# Interface mutations in a nanobody directed at a Fic family protein

The target is a Fic family protein from Actinomycetes, or possibly one domain of it.

Target sequence: MITRSAGFVFDQLRQDRYLQHLDRDRFIKRLAYHYDQVNYLHPFREGNGRTQRFFFDSLATAAGWWLDWTQITGAVNDAASRTATEDHDLTALQEMLAVILTPAPHHRQPRP

The binder is a nanobody (VHH) of 123 residues, with the starting sequence: EVQLVESGGGLVQPGGSLRLSCAASGFTFSLGHMGWFRQAPGQEREFVALIFETGKVADYSDSARGRFTISRDNAKNTVYLQMNSLKPEDTGVYFCAAADHGSALWIEGFSYWGQGTQVTVSS

Computed backbone of the complex, before any changes:
Amino acid sequence: MITRSAGFVFDQLRQDRYLQHLDRDRFIKRLAYHYDQVNYLHPFREGNGRTQRFFFDSLATAAGWWLDWTQITGAVNDAASRTATEDHDLTALQEMLAVILTPAPHHRQPRP
Amino acid sequence: EVQLVESGGGLVQPGGSLRLSCAASGFTFSLGHMGWFRQAPGQEREFVALIFETGKVADYSDSARGRFTISRDNAKNTVYLQMNSLKPEDTGVYFCAAADHGSALWIEGFSYWGQGTQVTVSS
Repeated sequence: MITRSAGFVFDQLRQDRYLQHLDRDRFIKRLAYHYDQVNYLHPFREGNGRTQRFFFDSLATAAGWWLDWTQITGAVNDAASRTATEDHDLTALQEMLAVILTPAPHHRQPRP
Repeated sequence: EVQLVESGGGLVQPGGSLRLSCAASGFTFSLGHMGWFRQAPGQEREFVALIFETGKVADYSDSARGRFTISRDNAKNTVYLQMNSLKPEDTGVYFCAAADHGSALWIEGFSYWGQGTQVTVSS
């Protein structure tokens, strides 16, 4: 069942065109915004962390990107998320996402 | 060219404290995360601490957590490592390192390195 918060999140993403056709810097900034919204609204229930990562992995893949969560620790993720929520400052989340974002492996030639 | 210059190393007794500094210069855009690594003779260089560009997010090795504090003053382009409760096993050369924005947080993501400063903890 989709919660009222989940409906709001999906509407926001739809209005943001599911982050399609953005360059890397713009994609990171928009992703950080929606990542913070999901952290704040808690639209997913039990297993929120795993469901949340799957959700954003799917969104990123569809937009041509891949999120490599192995590049950060849970401590880094928690601290960056708290900065966004408590300080109303997305820059730490943006920095974290810049570390884990890579081009999706759909290219015929390897990317460096 | 990016240059990192460490200072603040020295000889200290067990239980003592030292504060390392690393001044960064020569970069075209802002640097990303910065960190400290250390190396004892015959050992691999090991992670000690890192700090995000904003200075608000830091992470530590298990051996450093609770004793060391990394901080960053972006107005001075300087990163610091406050080392308290020092132990003989903390002895080594401490290297400042910096990454381009968006690079990996692990050692291979740090493209710029200082020459190191010696820290010796012995009675």

Numbering runs sequentially along each chain, without an antibody scheme. The site is mostly helical and lies between target T70 and V99. It combines nonpolar residues, including I72, V76, A79, A80 and M96, with the acidic D87, D89 and E95. All structures and binding effects described here are predicted by computation; none is measured. Each mutant is built on, and compared with, the best sequence so far, called the working design.

## F52K/G102L

Binder F52, in CDR2, rests against target V76, A92, E95 and M96, while G102, in CDR3, grazes target A98 and V99. With lysine and leucine in their places, the mutant ranks far worse. No reliable complex is predicted. Burying a charge at 52 is a plausible cause, although either mutation could be responsible.

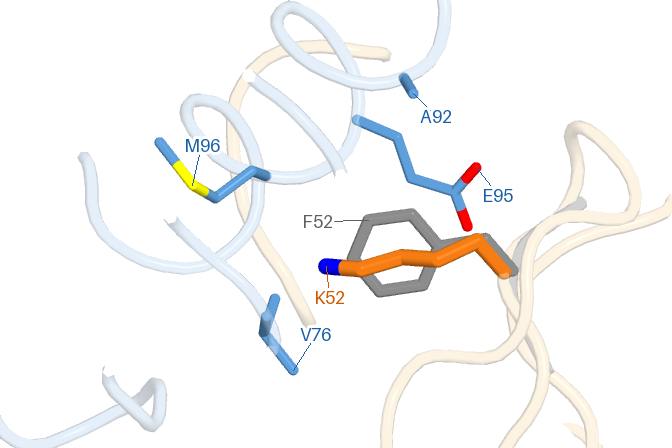
F52K laid onto the working design's pose, with the old side chain gray, the new one orange, and target V76, A92, E95 and M96 blue. In every panel, a dashed line is a polar contact in that particular model; the text follows the consensus of the predictions, so the two can differ.

## G102W/L105F

Aromatic rings replace binder G102, beside target A98 and V99, and binder L105, which contacts target I72, V76 and V99. The pair underperforms heavily in silico. Its placement is uncertain, perhaps because CDR3 lacks room for so much bulk.

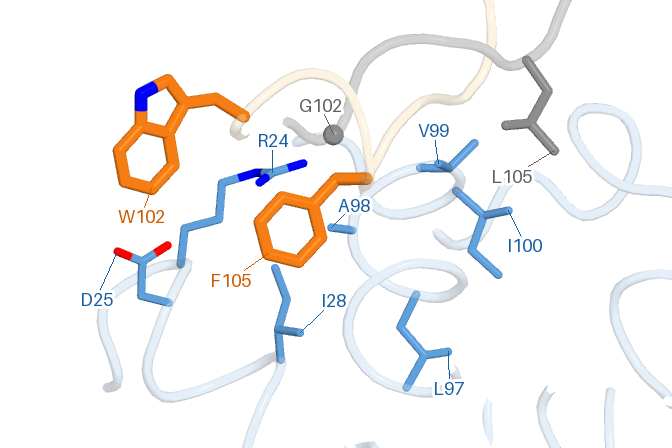
G102W/L105F overlaid on the working design's pose, near target R24, D25, A98 and V99.

## G32K/V57F

Binder G32, in CDR1, only brushes target E95 and becomes lysine; binder V57, seated on target V76, A79 and A80, becomes phenylalanine. The result ranks far worse and has no dependable pose. A ring may be too large for the helical surface that valine fits, though the lysine's share is unknown.

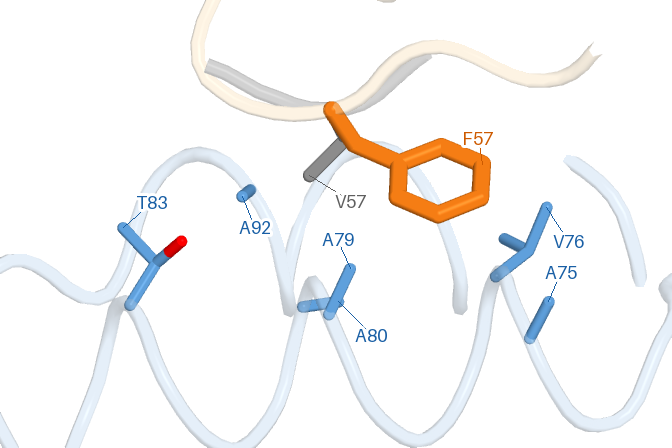
V57F on the working design's pose, among target V76, A79, A80 and T83.

## G32M/E53F

Both mutations lie by target E95, which binder G32 skims and binder E53 hydrogen-bonds through its backbone, bringing like charges together. This mutant also ranks far worse, with no settled binding geometry. Any relief from removing the charge is apparently outweighed by one or both large nonpolar side chains.

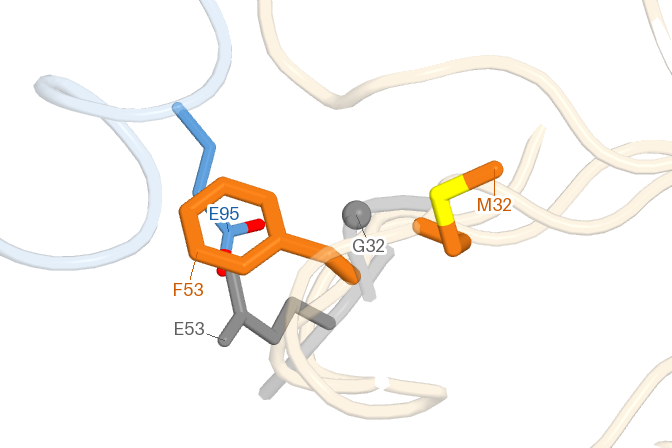
G32M/E53F beside target E95.

## F52R

Arginine alone replaces the binder ring that covers target V76, A92, E95 and M96. It underperforms by a wide margin in silico, and the nanobody cannot be placed reliably. Despite the nearby acid, this patch seems to need a nonpolar partner.

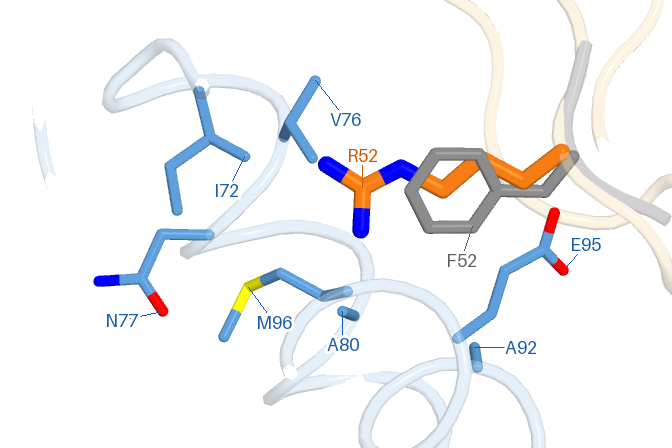
F52R superimposed on the working design's pose, with target V76, A92, E95 and M96.

## H101F/L105I

In CDR3, H101 lies against target E95 and becomes phenylalanine, while L105, on target I72, V76 and V99, becomes isoleucine. The mutant ranks better and becomes the working design. Binder F101 retains target E95 and adds A98, whereas binder I105 keeps only target I72. The contacts suggest that the more hydrophobic ring supplies the gain, but neither mutation is tested alone.

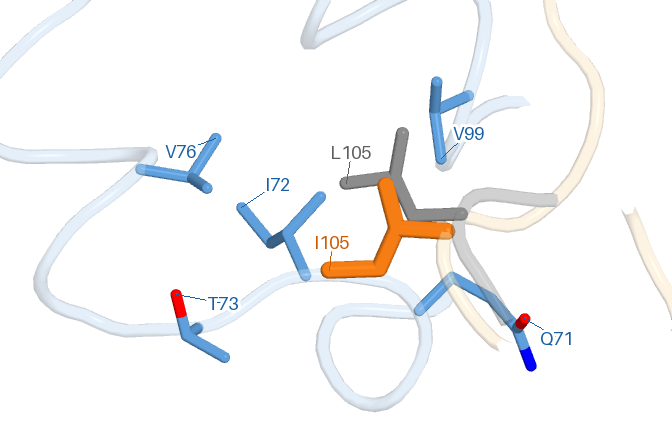
L105I with target I72, V76 and V99.

## D59Y/F101T

Tyrosine replaces binder D59, which hydrogen-bonds to target T73 and leans on V76, and threonine replaces binder F101, on target E95 and A98. Together they rank far worse, yielding no trustworthy pose. Loss of the aspartate's hydrogen bond, of the ring's packing, or of both could account for this.

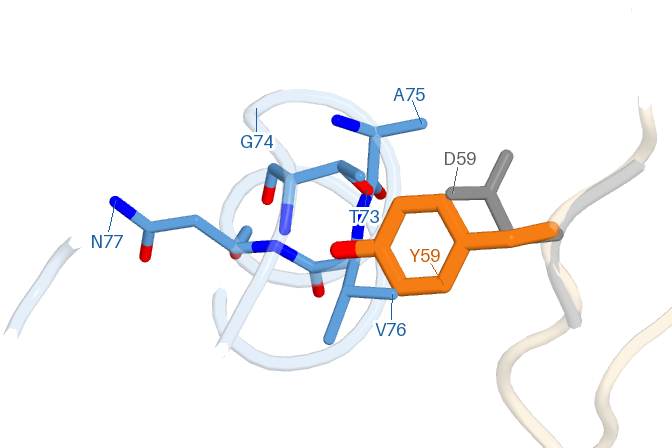
D59Y laid onto the working design's pose, near target T73, A75 and V76.

## F52R with H101F/L105I in place

Binder F52, now touching target V76, E95 and M96, is again changed to arginine. The mutant ranks far worse, and its docking is unresolved. The altered CDR3 evidently does not offset the likely cost of a charge in this patch.

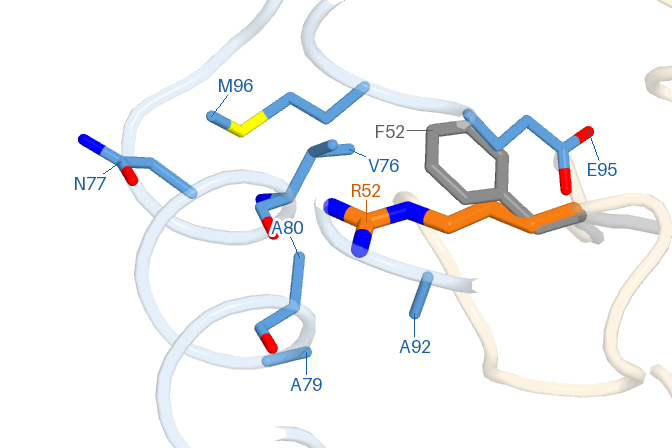
F52R on the working design's pose, facing target V76, E95 and M96.

## G102L/I105V

Binder G102, at the edge of target A98 and V99, grows to leucine, while binder I105, on target I72, shrinks to valine. In silico, the combination underperforms severely. No convincing pose emerges; leucine may crowd the target or disfavor a loop shape that glycine allows, and valine may reach less far.

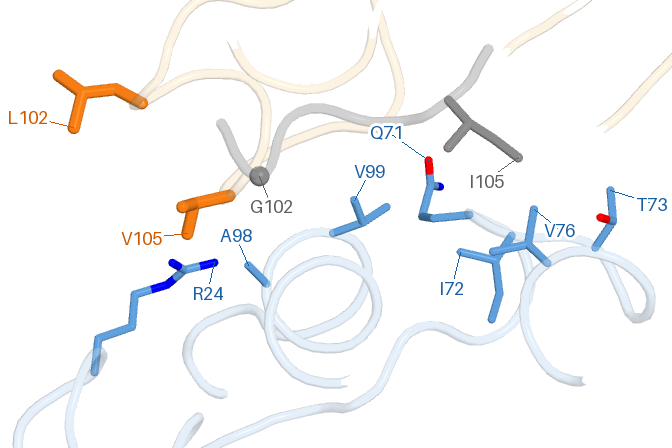
G102L/I105V overlaid on the working design's pose, with target I72, V76, A98 and V99.

## K56R/G102W

Binder K56 lies along target T83 and forms salt bridges with D87 and D89. It becomes arginine, and binder G102, lightly touching target A98 and V99, becomes tryptophan. The mutant ranks far worse and lacks a well-defined pose. Since arginine preserves the charge, tryptophan is the likelier cause.

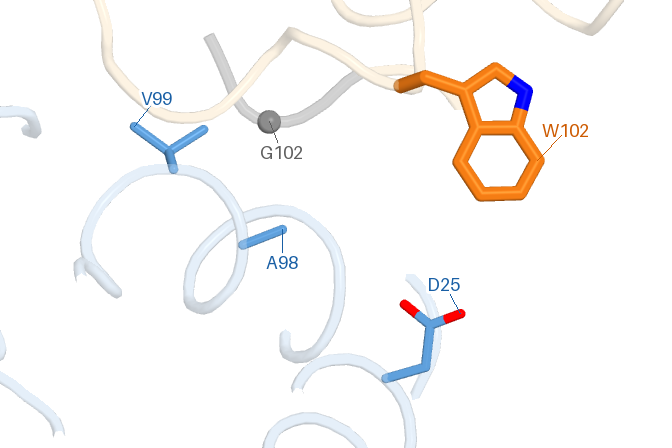
G102W on the working design's pose, beside target D25, A98 and V99.

## K56G/S103R

Glycine replaces the binder lysine that pairs with target D87 and D89, and arginine replaces binder S103, which scarcely reaches target V99. This pair ranks far worse, leaving the complex uncertain. Glycine cannot form the salt bridges, a probable cost, and arginine may also crowd CDR3.

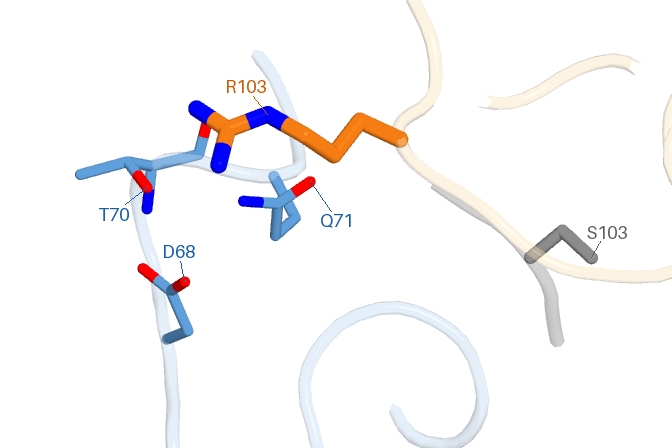
S103R superimposed on the working design's pose, near target D68, T70 and Q71.

## I105L/W106K

Binder I105, on target I72, reverts to leucine. Lysine replaces binder W106, which hydrogen-bonds to the backbone of target T70 and contacts Q71 and T73. The mutant outperforms the working design in silico, and both mutations are carried forward. Binder L105 now meets target V99, while binder K106 only grazes target T70. The contacts do not explain the gain, but the tryptophan appears dispensable.

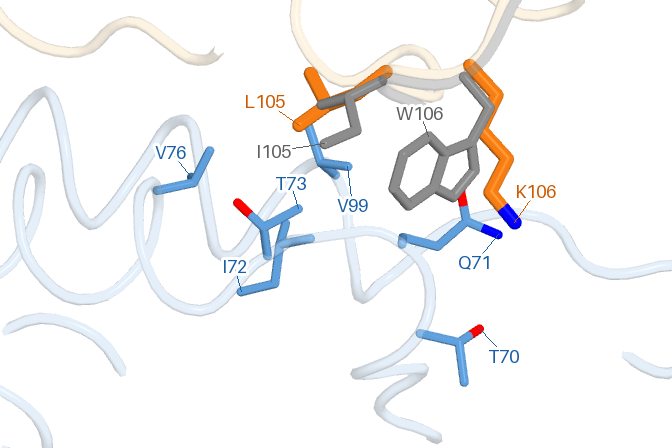
I105L/W106K with target T70, Q71, I72 and V99.

## F52L

Leucine keeps binder position 52 nonpolar but removes the ring lying on target V76, A92, E95 and M96. It ranks far worse, with no reliable pose. Hydrophobicity alone thus seems insufficient: the patch probably needs phenylalanine's size and flat shape too.

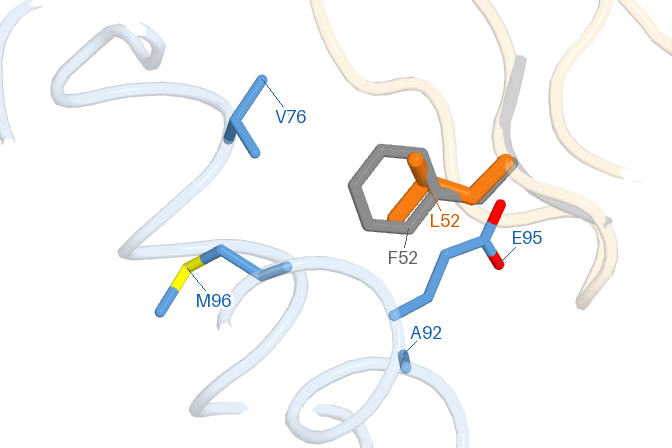
F52L laid onto the working design's pose, among target V76, A92, E95 and M96.

## G32Y/E53K

Binder G32, in marginal contact with target E95, becomes tyrosine, and binder E53, whose backbone bonds to that same acid, becomes lysine. The mutant underperforms greatly in silico. Y32 finds no stable target contact, K53 touches target E95 without the hydrogen bond, and binder V57 loses target A80. These changes suggest that CDR2 has shifted.

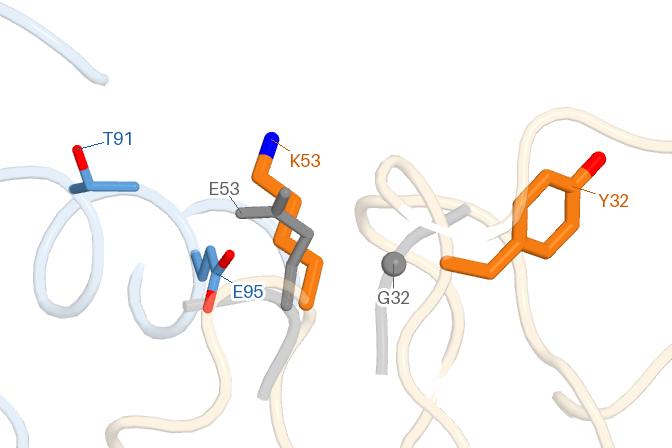
G32Y/E53K near target T91 and E95.

## D59Y

Tyrosine is now the sole mutation, replacing the binder aspartate that hydrogen-bonds to target T73 and sits against T73 and V76. It ranks far worse and cannot be docked with confidence. A short hydrogen-bond acceptor probably fits here better than a bulky ring, which could suffice to explain D59Y/F101T.

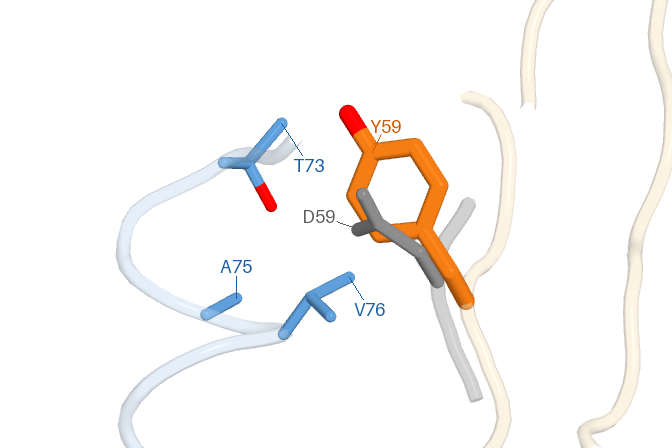
D59Y with target T73, A75 and V76.

## E53K

Binder E53, backbone-bonded to target E95 and close to its negative charge, becomes lysine while binder G32 stays unchanged. This mutant ranks better and is adopted as the working design. K53 keeps the hydrogen bond, and binder L105 regains target I72. No salt bridge appears, so relief of repulsion is the likely benefit. The comparison also implicates tyrosine in the outcome of G32Y/E53K.

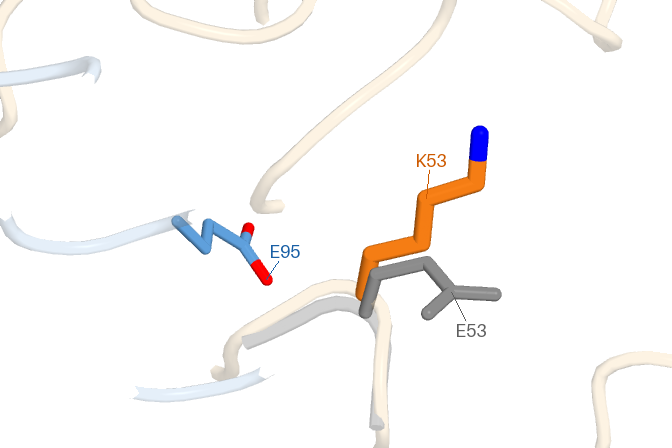
E53K beside target E95.

## H33P/K53R

Binder H33, in CDR1, and K53 both make backbone hydrogen bonds to target E95. Changing them to proline and arginine gives a mutant that ranks far worse. R53 keeps its bond, but P33 hardly meets target E95, and binder L105 loses target I72. Proline, which has no backbone NH to donate, is the more probable cause.

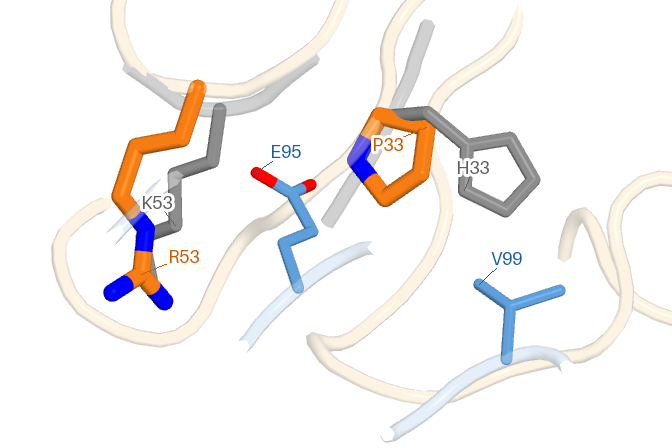
H33P/K53R with target E95 and V99.

## E53K/H101F/W106K and what the target favors

The best design carries E53K/H101F/W106K, with leucine restored at 105, and ranks far better than the start. Its interface is predicted with confidence.

Final sequence: EVQLVESGGGLVQPGGSLRLSCAASGFTFSLGHMGWFRQAPGQEREFVALIFKTGKVADYSDSARGRFTISRDNAKNTVYLQMNSLKPEDTGVYFCAAADFGSALKIEGFSYWGQGTQVTVSS

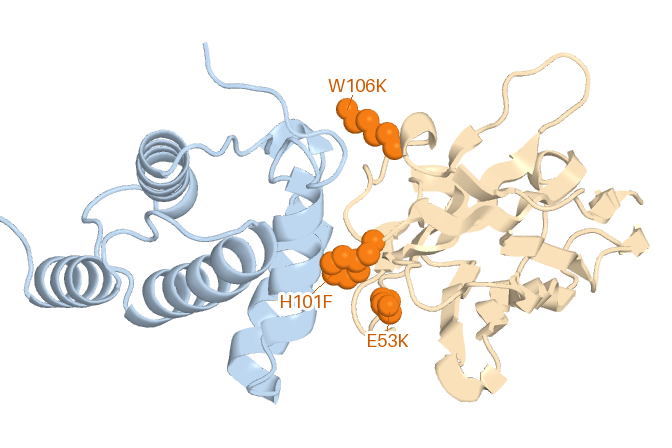
The final complex, with the target pale blue, the binder pale orange, and the E53K/H101F/W106K side chains as orange spheres.

The predictions favor a closely fitted nonpolar center in CDR2, with binder F52 on target V76, E95 and M96, and the compact V57 on target V76, A79 and A80. Polar contacts flank it: binder D59 hydrogen-bonds to target T73, and binder K56 offers a positive charge to target D87 and D89. Target E95 takes backbone hydrogen bonds from binder positions 33 and 53, with lysine preferred to glutamate at 53. In CDR3, the favored design sets hydrophobic F101 against target E95 and A98, and L105 against target I72, V76 and V99, while position 106 needs no aromatic ring.

On the binder, the predictions most clearly disfavor a positive charge or the smaller leucine at 52, and tyrosine at 32 or 59. They also argue for keeping glycine at 32 and 102, and against proline at 33, a ring at 57 or loss of the charge at 56, although that evidence comes from paired mutations and is less certain.